Engineer: One lysine, in a loop of the target, is touched by both a helix and a loop of my starting minibinder. The target is an adenylyltransferase/cytidyltransferase family protein from a Gracilibacteria bacterium.

Target sequence: MSSAEQTPTDAKNRSKNSPKKHFSHVMCFGTFDIFHPGHEYYLTEASRFADHMTIVIARDHRVFSGKGRDPVHTELLRRDIVERSFPDASVILGNESDIFAPIRDLHPDLLVFGYDQKVPESKIREIFPHIEIVRVGGYEVDKYKSSILRNEIKIQN

Starting design: MEIRIEGDEVFVAFDSKRDLDAALDKLNVEAWSDPDDPYTVLFVPDGDPADLIRRVEEIVAAQ

Predicted complex (target, then binder):
């Protein structure tokens, strides 16, 4: 049945949400604690840019260092949950001491970050001059931002 | 605002976008954040962590 799959809407949808450029290897970063539709949107949009996607899971120790509390799910569980949702991606644990290590070691040609995510873009371009950086808009950003999620799901009190 | 040090790394959880933006602008430094929590940042190392913390505290207090 090919009714709506290759319609003008499908072409418009690809043009509307598809990247103008195709890459070989995209890399994404995040904690992905209590995996939710906002995470799915981010990773789905990022996956459209490249033939292969690596997803880097923040280590438990790094999350504790930033937030002062452990994530709800351990890094291994967070990795396994994301792997189940994105079975074609390479999902790895980040480096305990060098946030740039996955980039240096795996040589992605694209990094995709969230809309509001702070990223040391100047430093990245200095170290990795061939990498492009793209930001994706959030899926229902007002619904799934951290402040809203704390009110509705009671995560990260 | 909460500040944490791990080795030479300084993490700051800002209470607001205003405080975070002011700190980044006035310090002229870059930082990493997580997609789910954009106001908790890891500053890219820039000199002595104690000096960075002092400067952050001063900037936020002035807001």
């Amino acid at each position: 049945m090919s009714s709506a799959e290759q319609t003008p809407t499908d072409a418009k949808n690809r043009s509307k949400n598809s990247p103008k450029k195709h890459f070989s290897h995209v890399m994404c970063f995040g904690t992905f604690d209590i995996f939710h539709p906002g995470h799915e949107y981010y990773l789905t949009e990022a996956s459209r840019f490249a033939d292969h996607m690596t997803i880097v899971i923040a280590r438990d120790h790094r999350v504790f260092s930033g937030k002062g509390r452990d994530p709800v799910h351990t890094e291994l569980l967070r990795r396994d949950i994301v792997e189940r949702s994105f079975p074609d991606a390479s999902v790895i644990l980040g480096n305990e001491s060098d946030i740039f290590a996955p980039i240096r070691d795996l040589h992605p040609d694209l990094l995709v970050f969230g809309y509001d995510q702070k990223v040391p873009e100047s430093k990245i371009r200095e170290i990795f001059p061939h990498i492009e950086i793209v930001r994706v808009g959030g899926y229902e950003v007002d619904k799934y931002k951290s402040s809203i999620l704390r009110n509705e799901i009671k995560i990260q009190n | 605002m909460e500040i944490r040090i791990e080795g030479d790394e300084v993490f700051v959880a800002f209470d607001s976008k205003r405080d975070l933006d002011a700190a980044l602008d006035k310090l002229n430094v870059e930082a990493w954040s997580d997609p789910d929590d954009p106001y908790t940042v890891l500053f890219v190392p820039d000199g002595d962590p104690a000096d960075l913390i002092r400067r952050v505290e001063e900037i936020v207090a002035a807001q």

Analyst: That is target K118, which meets binder L20, D21, L24 and S33. Every structure and every effect on binding here is a computed judgment, with nothing measured.

Engineer: Each round makes substitutions in the binder and is compared with the working design, the best so far. How does F11L+D34N+P35T fare?

Analyst: It underperforms badly in silico, with no reliable placement on the target. Originally, strand residue F11 rests against target S65 and G66, while loop residues D34 and P35 hydrogen-bond to target T31 and touch G30 and Q117, respectively. No single substitution can be blamed.

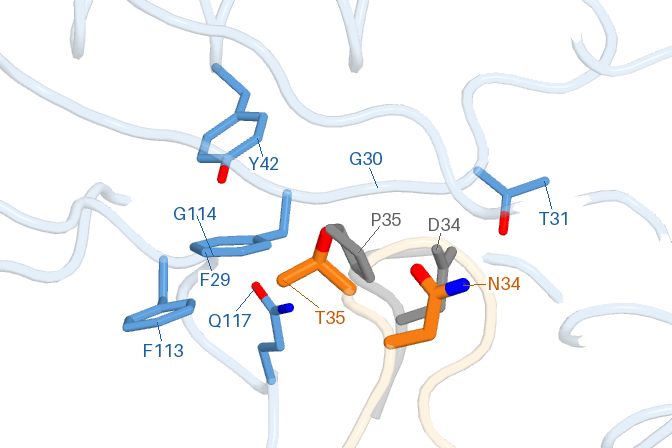
P35T and D34N are overlaid on the earlier pose near G30, T31 and Q117, with old side chains gray, new ones orange and target residues blue. Here and below, any dashes link polar atoms that lie close in one sampled model; a bond that most other predictions lack is treated as absent in the text.

Engineer: And E2P+E9A+L42I?

Analyst: In silico it underperforms by a wide margin, and its position is uncertain. Alanine cannot keep E9's salt bridge to target R62. E2 and L42 only graze the target, though proline could disrupt the first strand.

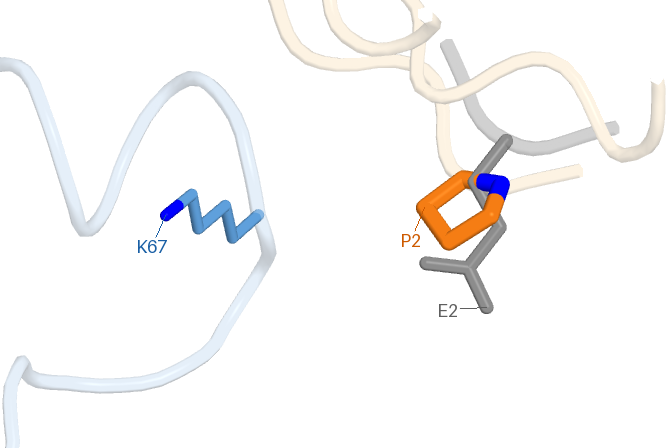
E2P is shown beside target K67.

Engineer: What about S33E+T40M+L42A?

Analyst: This also underperforms heavily in silico, without a dependable pose. Loop residue S33 hydrogen-bonds with target Q117 and K118, and strand residue T40 lies against target G66. Longer side chains might crowd either spot, but their effects are inseparable.

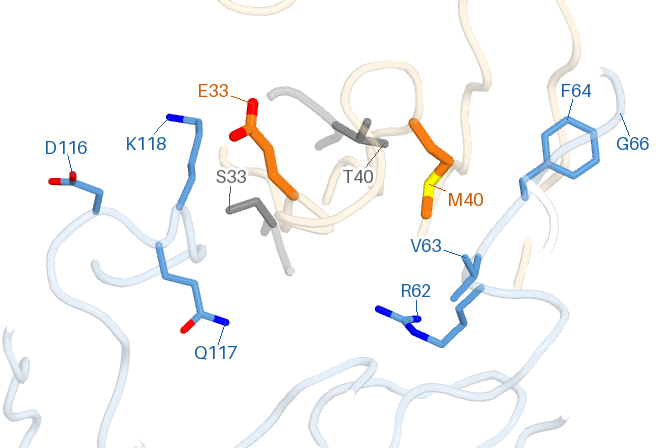
S33E and T40M appear with target R62, G66, Q117 and K118.

Engineer: D34Y alone?

Analyst: It underperforms severely in silico and cannot be placed with confidence. The aspartate hydrogen-bonds to both the side chain and backbone of target T31. A bulky ring probably cannot reproduce that close polar fit.

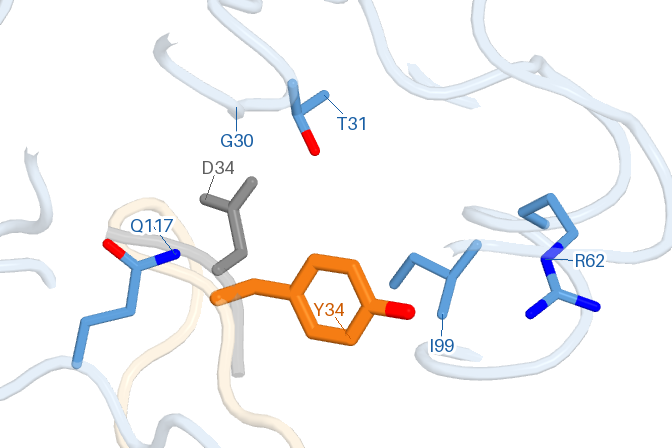
D34Y is laid onto the earlier pose near target G30, T31 and Q117.

Engineer: What happens with D34A+D36G?

Analyst: The pair underperforms greatly in silico, leaving the binding mode unresolved. It removes the side chains that hydrogen-bond to target T31 and H39, and glycine may also loosen the loop.

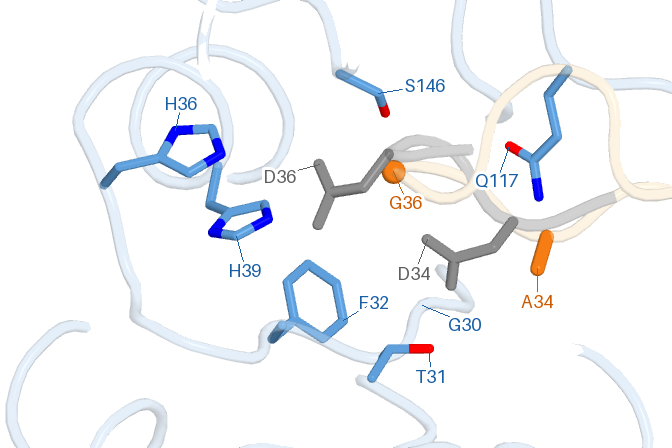
D34A and D36G are overlaid on the earlier pose by target T31 and H39.

Engineer: How about E30Y?

Analyst: By itself, it underperforms sharply in silico, with no trustworthy pose. Binder loop residue E30 hydrogen-bonds to the backbone of target E121, S122 and K123. A carboxylate suits the exposed amides at the start of a helix, and tyrosine likely cannot replace it.

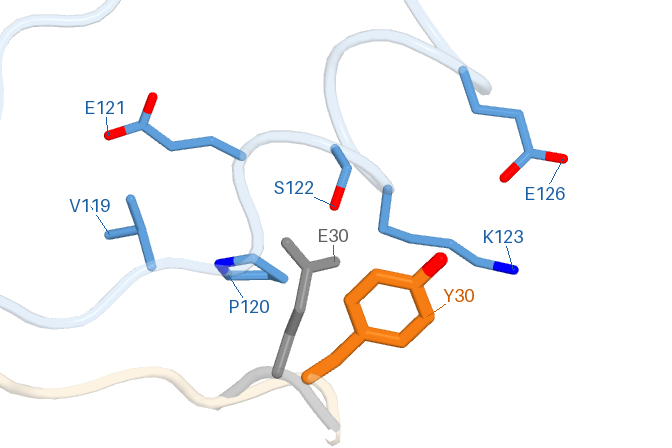
E30Y is shown with target P120, E121, S122 and K123.

Engineer: And R4N+F11N+E30N?

Analyst: It underperforms by far in silico, and no clear arrangement emerges. E30 becomes shorter and neutral, while strand residues R4 and F11, both against target S65, shrink. Any of these could matter.

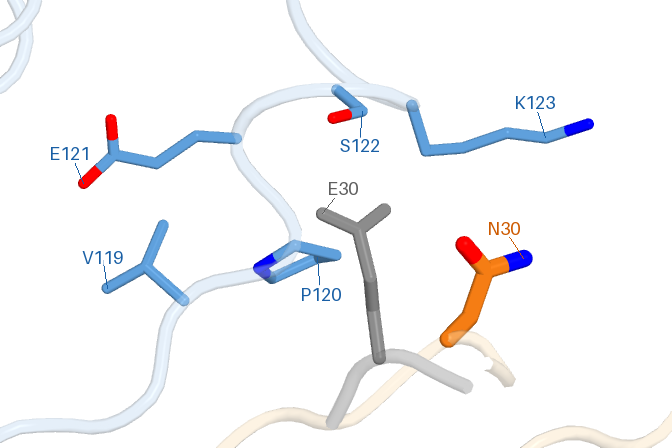
E30N is laid onto the earlier pose beside target E121, S122 and K123.

Engineer: What does E30D+L42Y do?

Analyst: In silico it underperforms drastically, again without a credible placement. Aspartate keeps the charge but may fall short of the target helix. Alternatively, tyrosine may crowd target R62, which L42 only brushes.

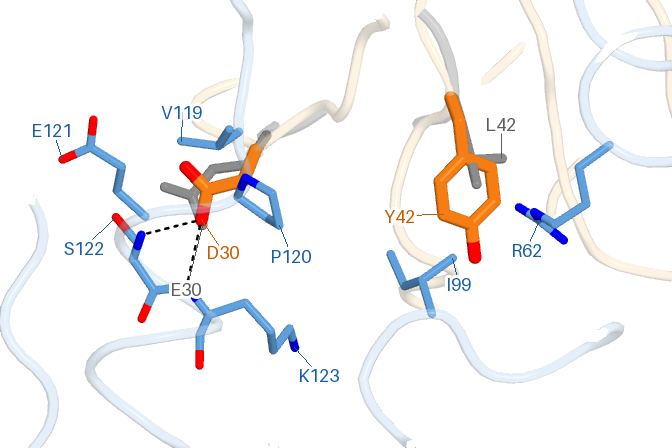
E30D and L42Y appear with target R62, P120 and S122.

Engineer: Next is A13Q+S33Q+T40S.

Analyst: It outperforms the start in silico and becomes the working design. Strand residue Q13 reaches target S65, where alanine had no steady contact. Q33 keeps the backbone pairing with target K118, and S40 trades contact with target G66 for a hydrogen bond to the R62 backbone.

The pose shifts too. Binder E6 and F11 engage target R62 and binder W32 reaches target F29, while binder R4 leaves S65 and G68. The credit belongs to the whole set.

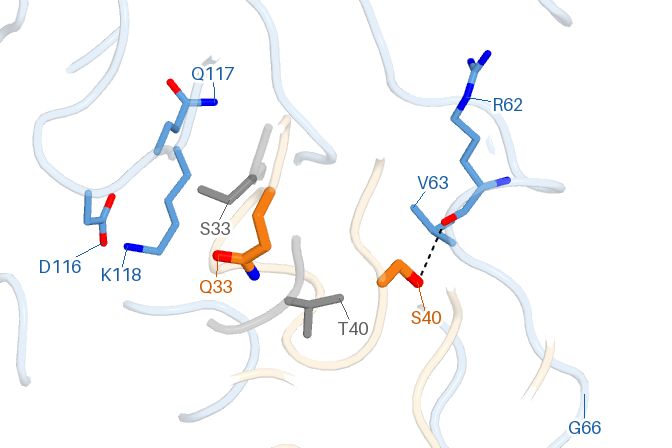
S33Q and T40S are shown with target R62, G66, Q117 and K118.

Engineer: From there, F14Y+D15E+W32Y?

Analyst: That underperforms markedly in silico, with no settled pose. Loop residue W32 sits among target F29, I99, F100, F113, V119, P120 and I124, a greasy pocket that the smaller, more polar tyrosine may fill poorly. However, D15's salt bridge to target K67 and F14's faint contact with R69 could also be affected.

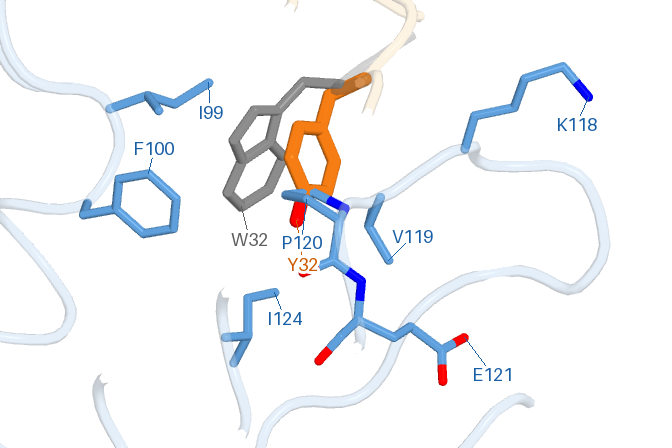
W32Y is overlaid on the earlier pose among target I99, F100, P120 and I124.

Engineer: What of E2K+L24Q+A31V?

Analyst: It underperforms in silico. Helix residue 24 swaps nonpolar contact with target K118 for a hydrogen bond, V31 adds contact with that lysine, and position 2 stays clear of the target. Elsewhere, binder E9 approaches target D98, a like charge, and S40 loses its bond to target R62. Those changes may outweigh the gains.

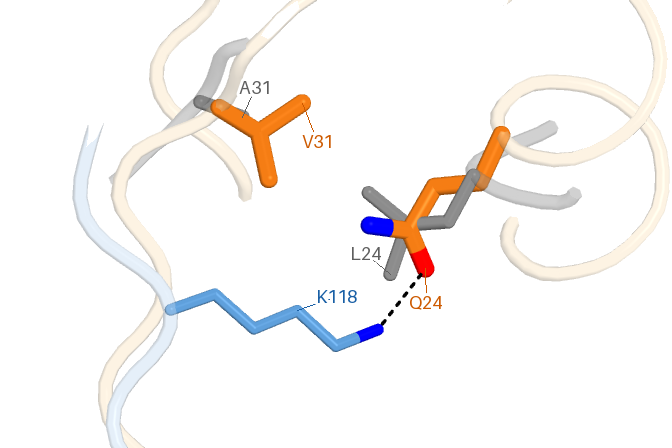
A31V and L24Q are shown with target K118.

Engineer: And D34Y on this working design?

Analyst: Once more it underperforms steeply in silico and lacks a reliable pose. D34 still hydrogen-bonds to target T31 in the working design, so the ring seems unsuitable in both settings.

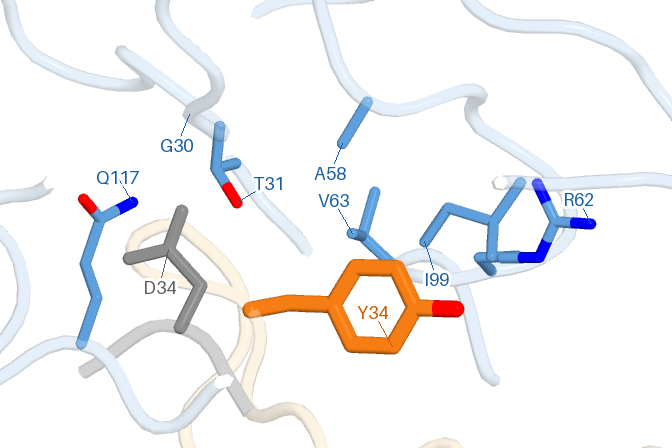
D34Y is laid onto the earlier pose near target T31, R62 and Q117.

Engineer: How does L24R+A31S+D37N do?

Analyst: In silico it underperforms substantially, and its placement is doubtful. Arginine puts positive charge beside target K118, which may repel it. The other substitutions alter loop residues that pair with the backbone of target V119 and touch V63, so the cause stays open.

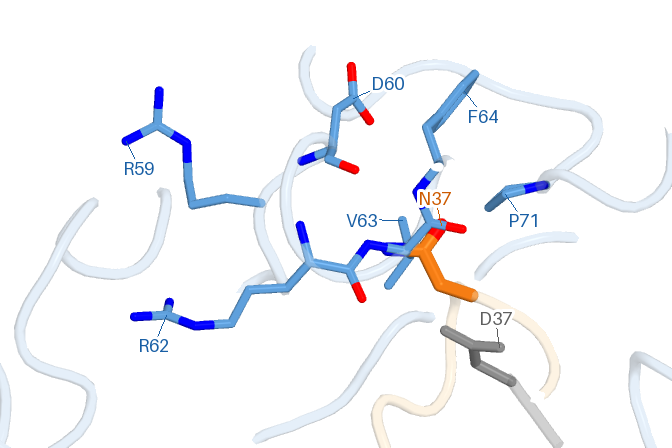
D37N is overlaid on the earlier pose near target R62, V63 and F64.

Engineer: E9Q+D37E?

Analyst: It runs about level in silico, so the working design stays. E9 only skimmed target F100, whereas Q9 hydrogen-bonds to target D98 and the I99 backbone. E37 keeps touching target V63 and adds a salt bridge to R150. Losses may offset these gains, including binder W32's contact with target I124.

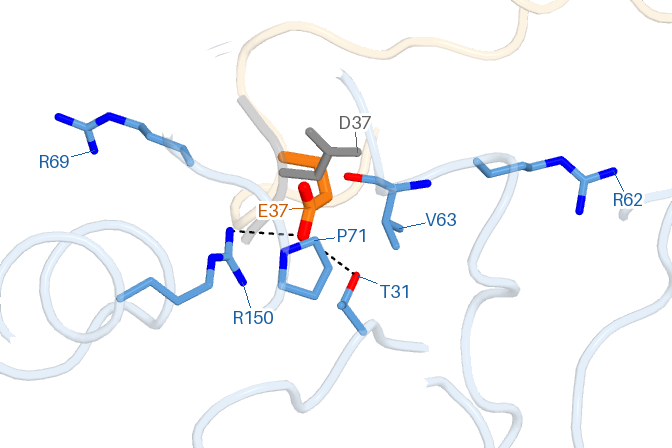
E37 from the D37E substitution is shown with target V63 and R150.

Engineer: And D37E by itself?

Analyst: Alone, it underperforms by a large margin in silico. E37 still touches target V63, but the R150 bridge is absent and the pose shifts. Binder E30 loses its bond to the target E121 backbone, and W32 and D36 lose contacts. The extra length seems tolerated only in some contexts, such as alongside Q9.

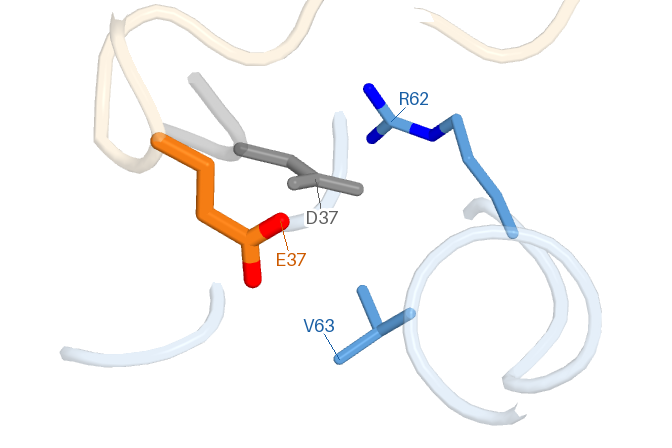
D37E appears beside target R62 and V63.

Engineer: What about E9F+A31V?

Analyst: This pair outperforms the working design in silico and replaces it. Strand residue F9 lies against target I99, F100 and P120, a nonpolar patch that plausibly suits a ring better than a carboxylate. V31 touches target K118, although alanine's backbone bond to V119 is gone. A31V also appeared in a losing round, and neither substitution is isolated.

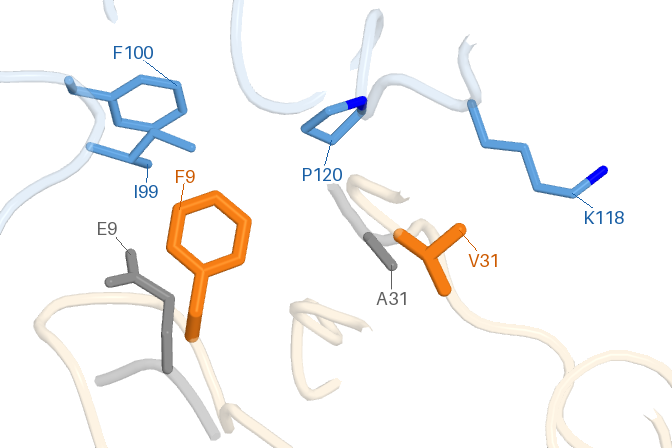
A31V and E9F are shown with target I99, F100, K118 and P120.

Engineer: And D37A?

Analyst: It outperforms in silico and is carried forward. Alanine keeps the contact with target V63, while binder D34 gains a hydrogen bond to target Q117 and D36 gains one to the target D33 backbone. A small, uncharged side chain beside valine may let the loop settle more closely.

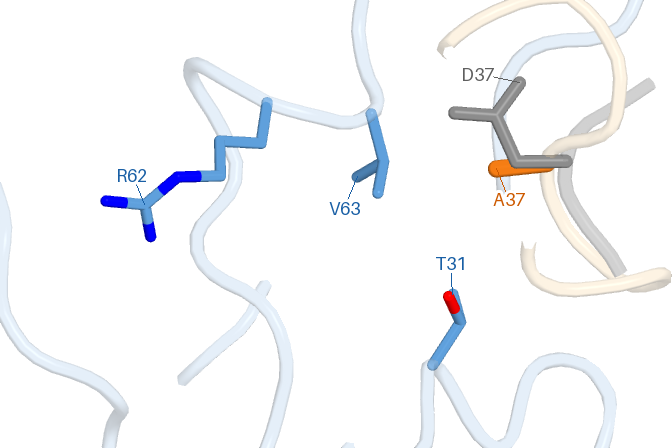
D37A is shown with target T31, R62 and V63.

Engineer: Which design is best overall?

Analyst: The one carrying E9F+A13Q+A31V+S33Q+D37A+T40S. It far outperforms the start in silico, with a confidently predicted interface.

Final design: MEIRIEGDFVFVQFDSKRDLDAALDKLNVEVWQDPDAPYSVLFVPDGDPADLIRRVEEIVAAQ

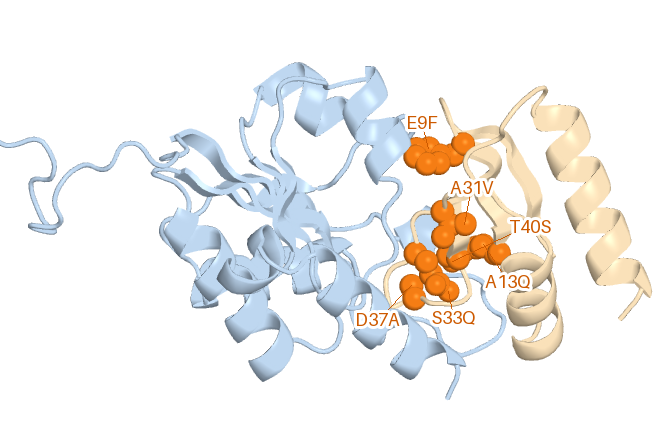
The final complex has the target pale blue, the binder pale orange and side chains that differ from the start as orange spheres.

Engineer: So what does this target want from a binder?

Analyst: The predictions favor aromatic side chains at binder W32 and F9, covering the nonpolar surface around target I99, F100 and P120. They favor glutamate at binder 30 for the backbone of target E121 to K123, and aspartates at 34 and 36 near target Q117, T31 and H39. Binder 37 does best as a small nonpolar residue against target V63.

The favored design also holds target K118 with V31 and Q33, R62 with E6, F11 and S40, and S65 with Q13, though those contributions are not separated. The clearest things to avoid are tyrosine at binder 30 or 34 and glutamate at 37 without an accompanying change, each predicted to weaken binding greatly.